# Designing a minibinder against a cupin protein

A site rich in prolines and exposed loops poses a mixed chemical problem: a binder has to cover small nonpolar surfaces while accommodating the polar groups between them. Here that site lay on a mannose-6-phosphate isomerase-like protein (cupin superfamily) from the Terrabacteria group, and an 89-residue minibinder faced it mainly with β-strands. All structures and binding effects were computed, not measured.

Target sequence: MRRAAFDPTAFRWDGVTARAYKDDPGTARGMAWQGLSRHTLVRSEEAGVSFEVRYFEIAPGGYSSLEKHEHVHVVFAARGAGQALIGDQVVDLNHLDLVETPPWAPHRWINPSDEPFGFICTVEGARDKPQPISDEEWSALLADPRTAPFAH

Starting binder: LSEKDYKFVMAFLVSPKEAYKVPGVEMKEGETVLELAKRIFEENKEELERLGPDVTLYLRFSRRLKDGRLESEVAGFVLKENGEVERVQ

Predicted starting complex, target first:
């Protein structure tokens, strides 16, 4: 049996250390990110399951890379509030809102507020690597005022 | 809710080919939304030259409601050839 106690003041789990969200983003369009930390809550091999559970936290004004992949994200908003671009839509994510990223949907997580935004994410343990979105997807996002600010 | 009630602002210069996130944008005390837009165009001339014609400035305003929910609004502006800044959204 494993237990990681939650500290609501720190918004952290005992024995779970923060890591950088990703390596340097390189030069691919939209792959820049800012102000994220990654916290692995459940490792698939250690727990004997086929999935991984992570907590991501985004600092004020921060954002994830704009990417797509075959594997699905299942996400619960946990700390604060934020937004997500998923496919061609922008959605608000308030405490305990649930969202899924369908296979191959472009997505980017964003904290437009002055407080931390954090979410719990479940993915397949064995999964494909993220890819940049296509030129067609990029052009569509730039053409729509609701999504254009997310295509940077 | 009006744009003047919002506490946090982000700015983006958008061309048909890319969106550039303007760093470090803050609304000054007493500044109107239009004055902020004019200042961003003036302070980012090098980026505007790089982005080319057909650039729209999007300002995204955000605030937290009393119940903790997030609310945001977007305003759009263009810089005309005569130097005037026009609101388009």
């Amino acid at each position: 049996m494993r237990r990681a106690a939650f500290d609501p003041t720190a918004f952290r789990w005992d024995g779970v250390t923060a890591r950088a969200y990703k390596d340097d983003p390189g030069t691919a369009r939209g792959m820049a990110w800012q102000g994220l930390s990654r916290h692995t809550l459940v490792r698939s091999e250690e727990a004997g399951v086929s999935f991984e559970v992570r907590y991501f936290e985004i600092a004020p004004g921060g954002y994830s890379s704009l990417e797509k992949h075959e594997h699905v994200h299942v996400v619960f908003a946990a700390r604060g509030a934020g937004q997500a671009l998923i496919g061609d839509q922008v959605v608000d994510l308030n405490h305990l809102d649930l969202v899924e990223t369908p296979p191959w949907a472009p997505h980017r997580w964003i904290n437009p507020s002055d407080e931390p935004f954090g979410f719990i994410c479940t993915v397949e343990g064995a999964r494909d690597k993220p890819q940049p979105i296509s030129d067609e997807e990029w052009s569509a996002l730039l053409a729509d005022p609701r999504t254009a600010p997310f295509a940077h | 809710l009006s744009e003047k009630d919002y506490k946090f602002v982000m700015a983006f210069l958008v061309s048909p080919k890319e969106a550039y996130k303007v760093p470090g944008v803050e609304m000054k005390e007493g500044e109107t939304v239009l004055e902020l837009a004019k200042r961003i165009f003036e302070e980012n001339k090098e980026e505007l030259e790089r982005l080319g014609p057909d650039v729209t400035l999007y300002l995204r305003f955000s605030r937290r409601l009393k119940d903790g929910r997030l609310e945001s609004e977007v305003a759009g502006f263009v810089l005309k050839e005569n130097g005037e800044v026009e609101r388009v959204q």

Each round tested a binder mutation against the baseline, meaning the best design up to that point.

## 1. Q89N

Binder Q89, the C-terminal residue in strand 5, rested against target P145. The predicted annotation for Q89N was affinity-neutral, and the baseline stayed.

The shorter amide found no stable partner on the target, which suggested that the contact with P145 had been worth little.

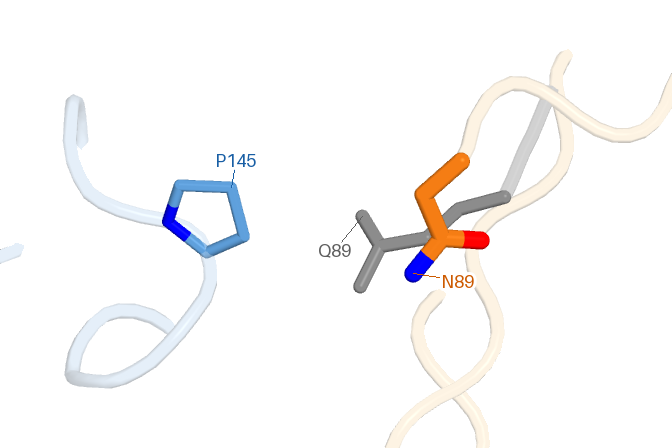
Q89N near target P145, with the old side chain in gray, the new one in orange and the target in blue. Here and below, any dashes link polar atoms that lie close in one sampled model; some don't hold up in repeat predictions, and the text doesn't count them.

## 2. S72Y

In strand 4, binder S72 formed a hydrogen bond with target Q83. Relative to the baseline, S72Y made the predicted interaction weaker, so serine was retained.

Tyrosine lay against target Q83 and P112 without that bond. Binder V9 gained contact with P112, but binder L70 lost target G82 and P112, and binder F8 lost target S113. Besides costing a hydrogen bond, the bulky ring probably disturbed nearby packing.

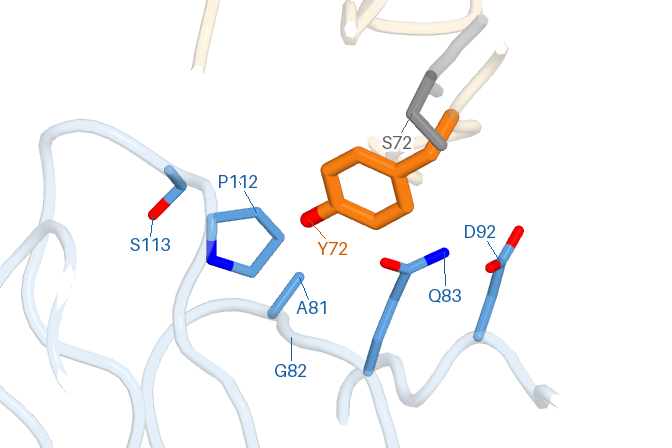
S72Y among target residues including Q83, D92 and P112.

## 3. A19S

Binder A19, in strand 2, touched target H152. When A19S was modeled, it appeared to leave binding unaffected and was not adopted.

Serine kept that contact and added a hydrogen bond to the backbone of target A148. The bond may only have repaid the cost of taking a hydroxyl out of water.

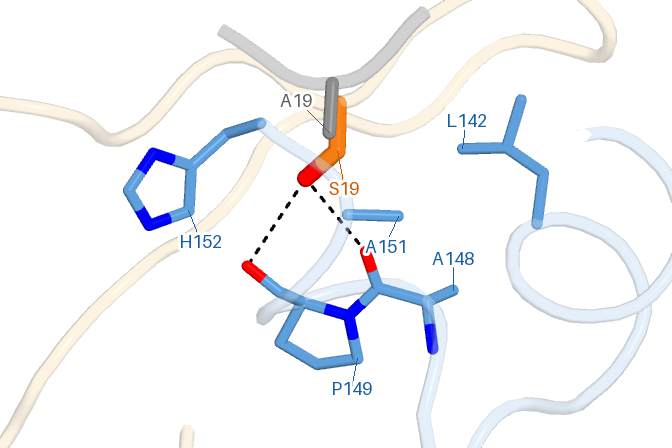
A19S with target A148, P149 and H152 among its neighbors.

## 4. Y58V

From strand 3, binder Y58 covered target P145, A148 and P149. Y58V was annotated as affinity-neutral in the prediction, and tyrosine stayed.

Valine reached only P149. Meanwhile, binder V14 picked up target L142, and binder A19 lost target H152. A smaller hydrophobic side chain seemed adequate here, perhaps helped by the shift in packing.

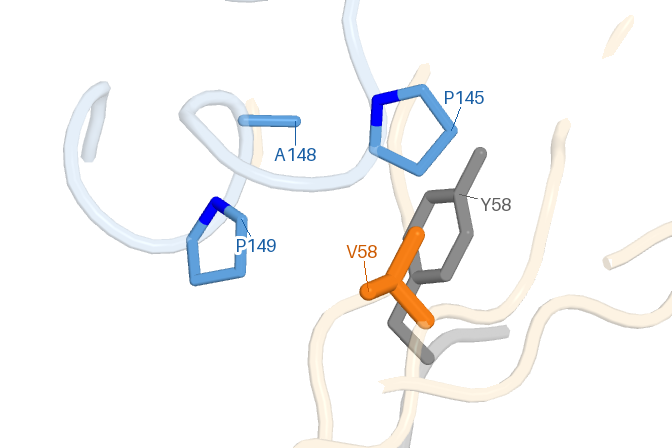
Y58V opposite target P145, A148 and P149.

## 5. Q89L

Leucine replaced the binder's terminal Q89, which had leaned on target P145. Compared with the baseline, Q89L made the computed interaction stronger, and it was carried forward.

Leucine only grazed P145, while binder K17 gained a backbone hydrogen bond to target R29. These contacts did not clearly explain the gain, which may have been indirect.

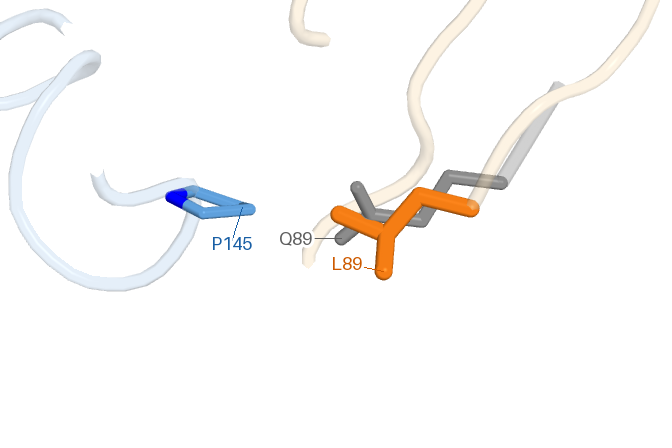
Q89L beside target P145.

## 6. F12I

Binder F12, in strand 1, sat against target P149 and H152. As modeled, F12I appeared to enhance binding greatly, and it joined Q89L in the baseline.

Isoleucine kept both partners, while binder V9 met target P112 and binder M10 met H152. Binder F8 left target S113 and D114, and the bond from binder K17 to target R29 disappeared. The smaller, β-branched side chain suits a strand and may have let this one settle more snugly against the target.

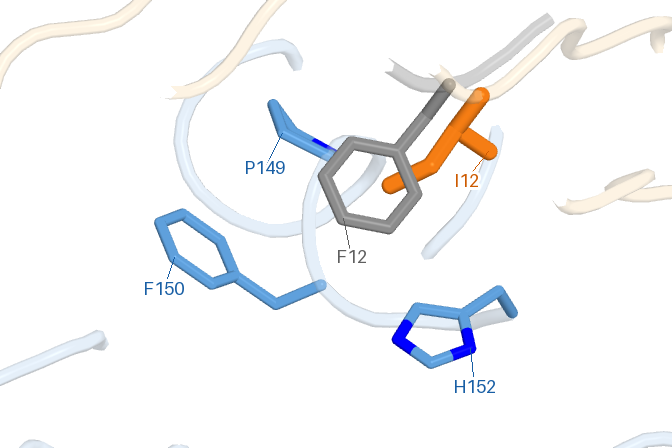
F12I facing target P149, F150 and H152.

## 7. S15N

Further along strand 1, binder S15 only brushed target L142. The computed annotation for S15N was affinity-neutral, leaving the baseline unchanged.

Asparagine made the same marginal contact. The position probably lay too far out for an exchange of small polar residues to matter.

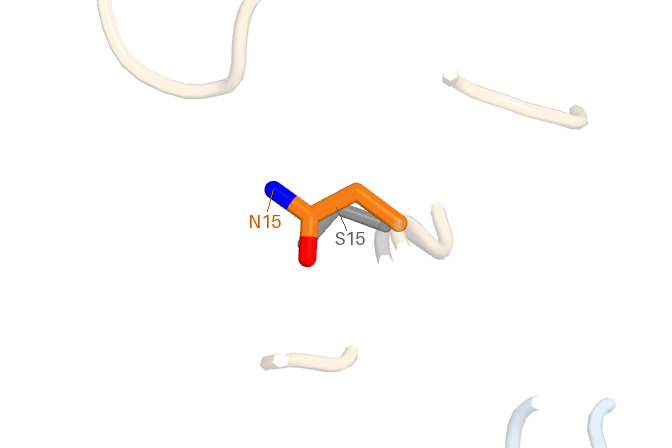
S15N, with no target residue near enough to be drawn.

## 8. R60F

In the baseline, binder R60 of strand 3 lay along target P149 and F150. Relative to that design, R60F made the predicted interaction far weaker and was discarded.

Phenylalanine touched the same residues, but binder M10, S62 and L70 lost their packing with target H152, P112 and Q83, respectively. Binder K21 gained a hydrogen bond to the backbone of target G61. A rigid ring probably fitted poorly where arginine had offered a flexible chain and a polar tip.

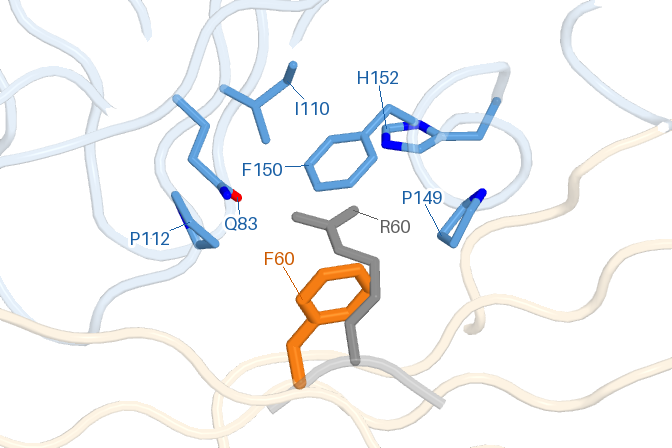
R60F amid target residues including Q83, P112, P149 and F150.

## 9. R69A

Binder R69, in strand 4, rested on target N94. The modeled mutation, R69A, appeared to have no effect on binding and was not kept.

Alanine scarcely reached N94, suggesting that neither arginine's length nor its charge contributed much here.

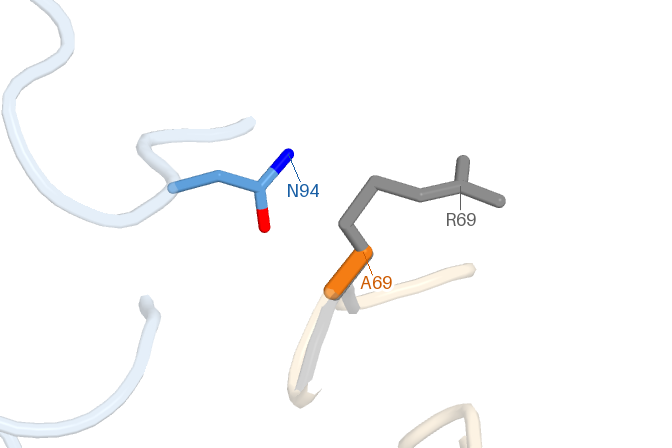
R69A next to target N94.

## 10. L70I

Also in strand 4, binder L70 nestled against target A81, G82, Q83 and P112, with a backbone hydrogen bond to target N94. L70I was predicted to be affinity-neutral, so leucine remained.

Isoleucine preserved all of this except the Q83 contact. Binder R64 gained a hydrogen bond to target S113 and contact with target E115. The patch seemed to accept either aliphatic shape.

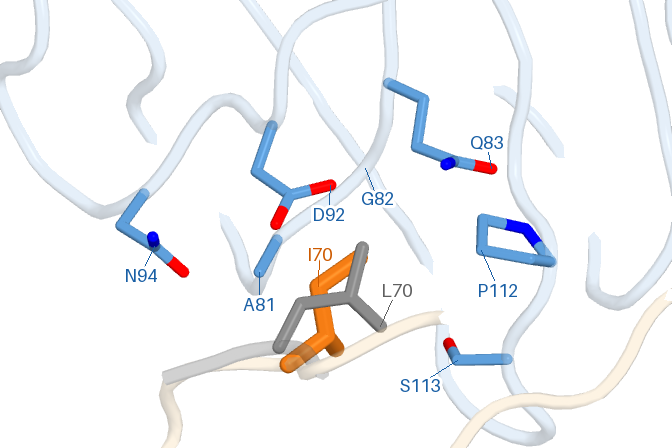
L70I with target residues including A81, G82, Q83, N94 and P112.

## 11. K17Y

Binder K17, in a loop, lightly touched target W138 and L142. Against the baseline, K17Y made the computed interaction neither stronger nor weaker, and it was set aside.

Y17 formed a backbone hydrogen bond to W138, as lysine had in the starting design. That bond did not require an aromatic ring, which apparently added little.

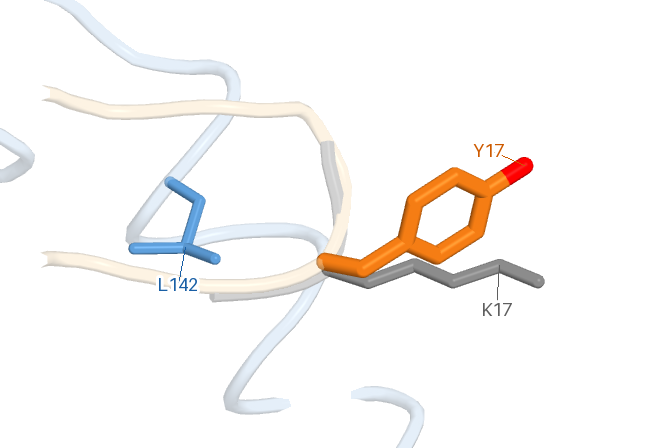
K17Y near target L142.

## 12. Y58H

Binder Y58 in strand 3 still spanned target P145, A148 and P149. When modeled, Y58H appeared to impair binding severely, and it was rejected.

The binder could not be placed reliably, so no new contacts could be read. Since valine had been tolerated, histidine's polarity against this nonpolar patch was a likelier cause than its smaller size, although valine had been tested on an earlier baseline.

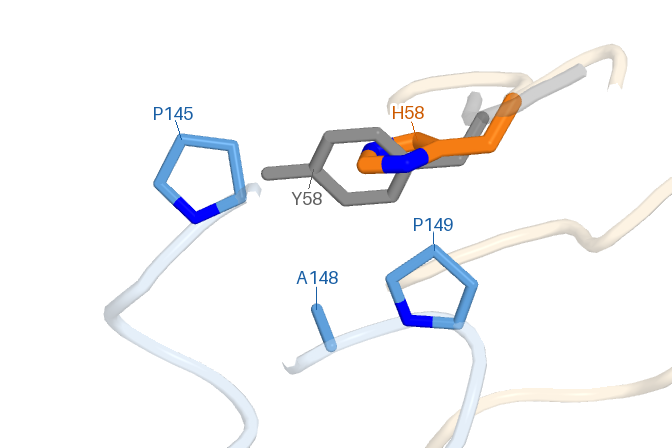
Y58H with target P145, A148 and P149.

## 13. R69M

Methionine replaced binder R69, the strand 4 residue lying against target N94. The predicted annotation for R69M was affinity-neutral, and arginine stayed.

Methionine maintained the contact, and binder R64 gained packing with target G80 and A81. Together with the alanine result, this pointed to a permissive position.

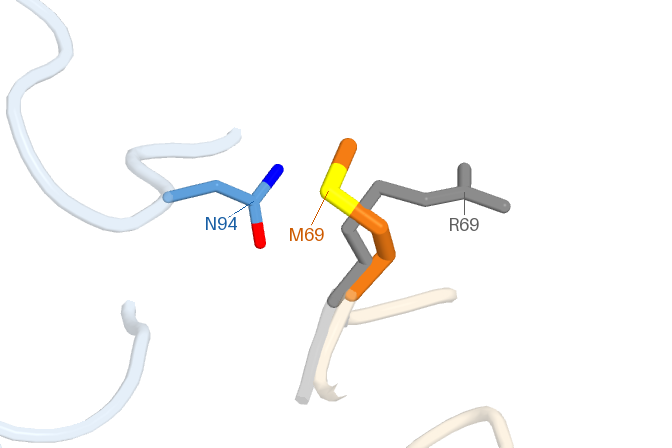
R69M alongside target N94.

## 14. E18R

Binder E18, in strand 2, skimmed target W138 and L142. Relative to the baseline, E18R was predicted neither to strengthen nor to weaken the interaction, and it was not adopted.

Arginine's contacts were equally faint. Reversing the charge probably mattered little beside these uncharged residues at the rim.

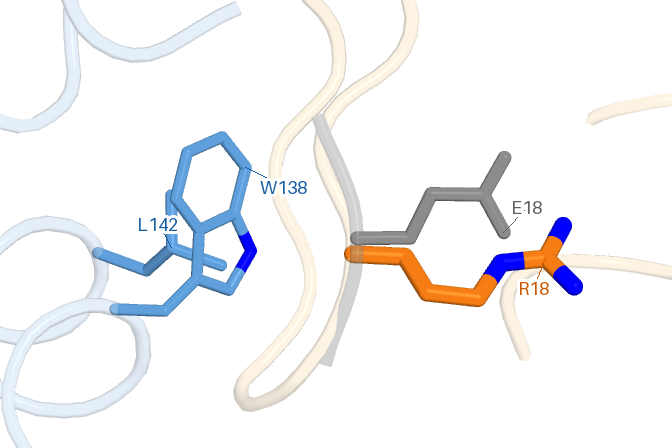
E18R near target W138 and L142.

## 15. S62N

Binder S62, in strand 3, sat against target P112 and hydrogen-bonded to its backbone. In the model, S62N appeared to leave binding unchanged, so serine remained.

Asparagine kept the bond but not the packing. Binder S72 gained a backbone hydrogen bond to target D92, while binder M10 and L70 lost target H152 and Q83, respectively. The gains and losses may have canceled out.

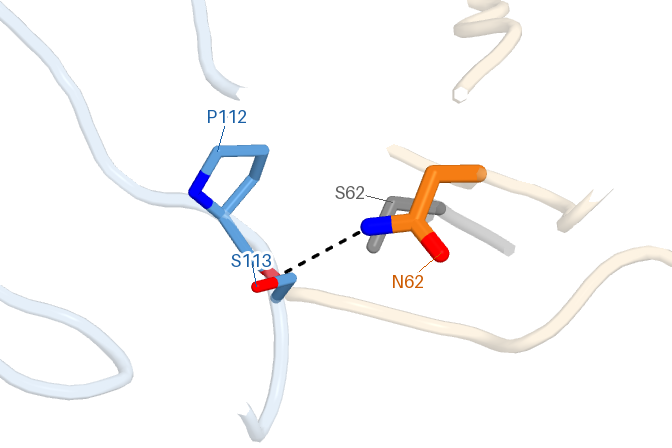
S62N beside target P112 and S113.

## The resulting design

The best design carried Q89L and F12I. It was predicted to bind far better than the starting binder, and its interface was modeled with confidence.

Final binder: LSEKDYKFVMAILVSPKEAYKVPGVEMKEGETVLELAKRIFEENKEELERLGPDVTLYLRFSRRLKDGRLESEVAGFVLKENGEVERVL

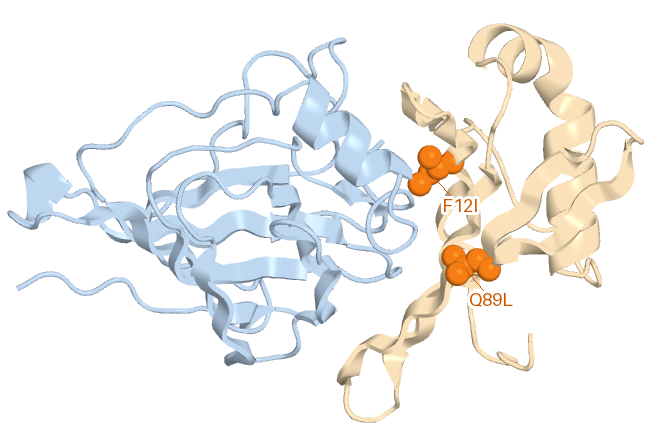
The whole final complex, with the target in pale blue, the binder in pale orange and binder I12 and L89 as orange spheres.

## What this target wanted from a binder

The predictions favored nonpolar packing against the target stretch from P145 to H152. At binder position 12, facing P149 and H152, isoleucine did much better than phenylalanine, and position 58 accepted tyrosine or valine. Leucine was preferred at position 89, though it made little direct contact.

Around target Q83 and P112, the modeled interface combined aliphatic packing with hydrogen bonds. Binder position 70 took leucine or isoleucine, position 62 bonded to the P112 backbone with serine or asparagine, and a small serine at 72 bonded to Q83. Binder positions 15, 17, 18, 19 and 69 were indifferent to the mutations tried, even when a hydrogen bond was added.

The predictions favored keeping flexible arginine at binder position 60, against target P149 and F150, and avoiding phenylalanine there, tyrosine at 72 and histidine at 58.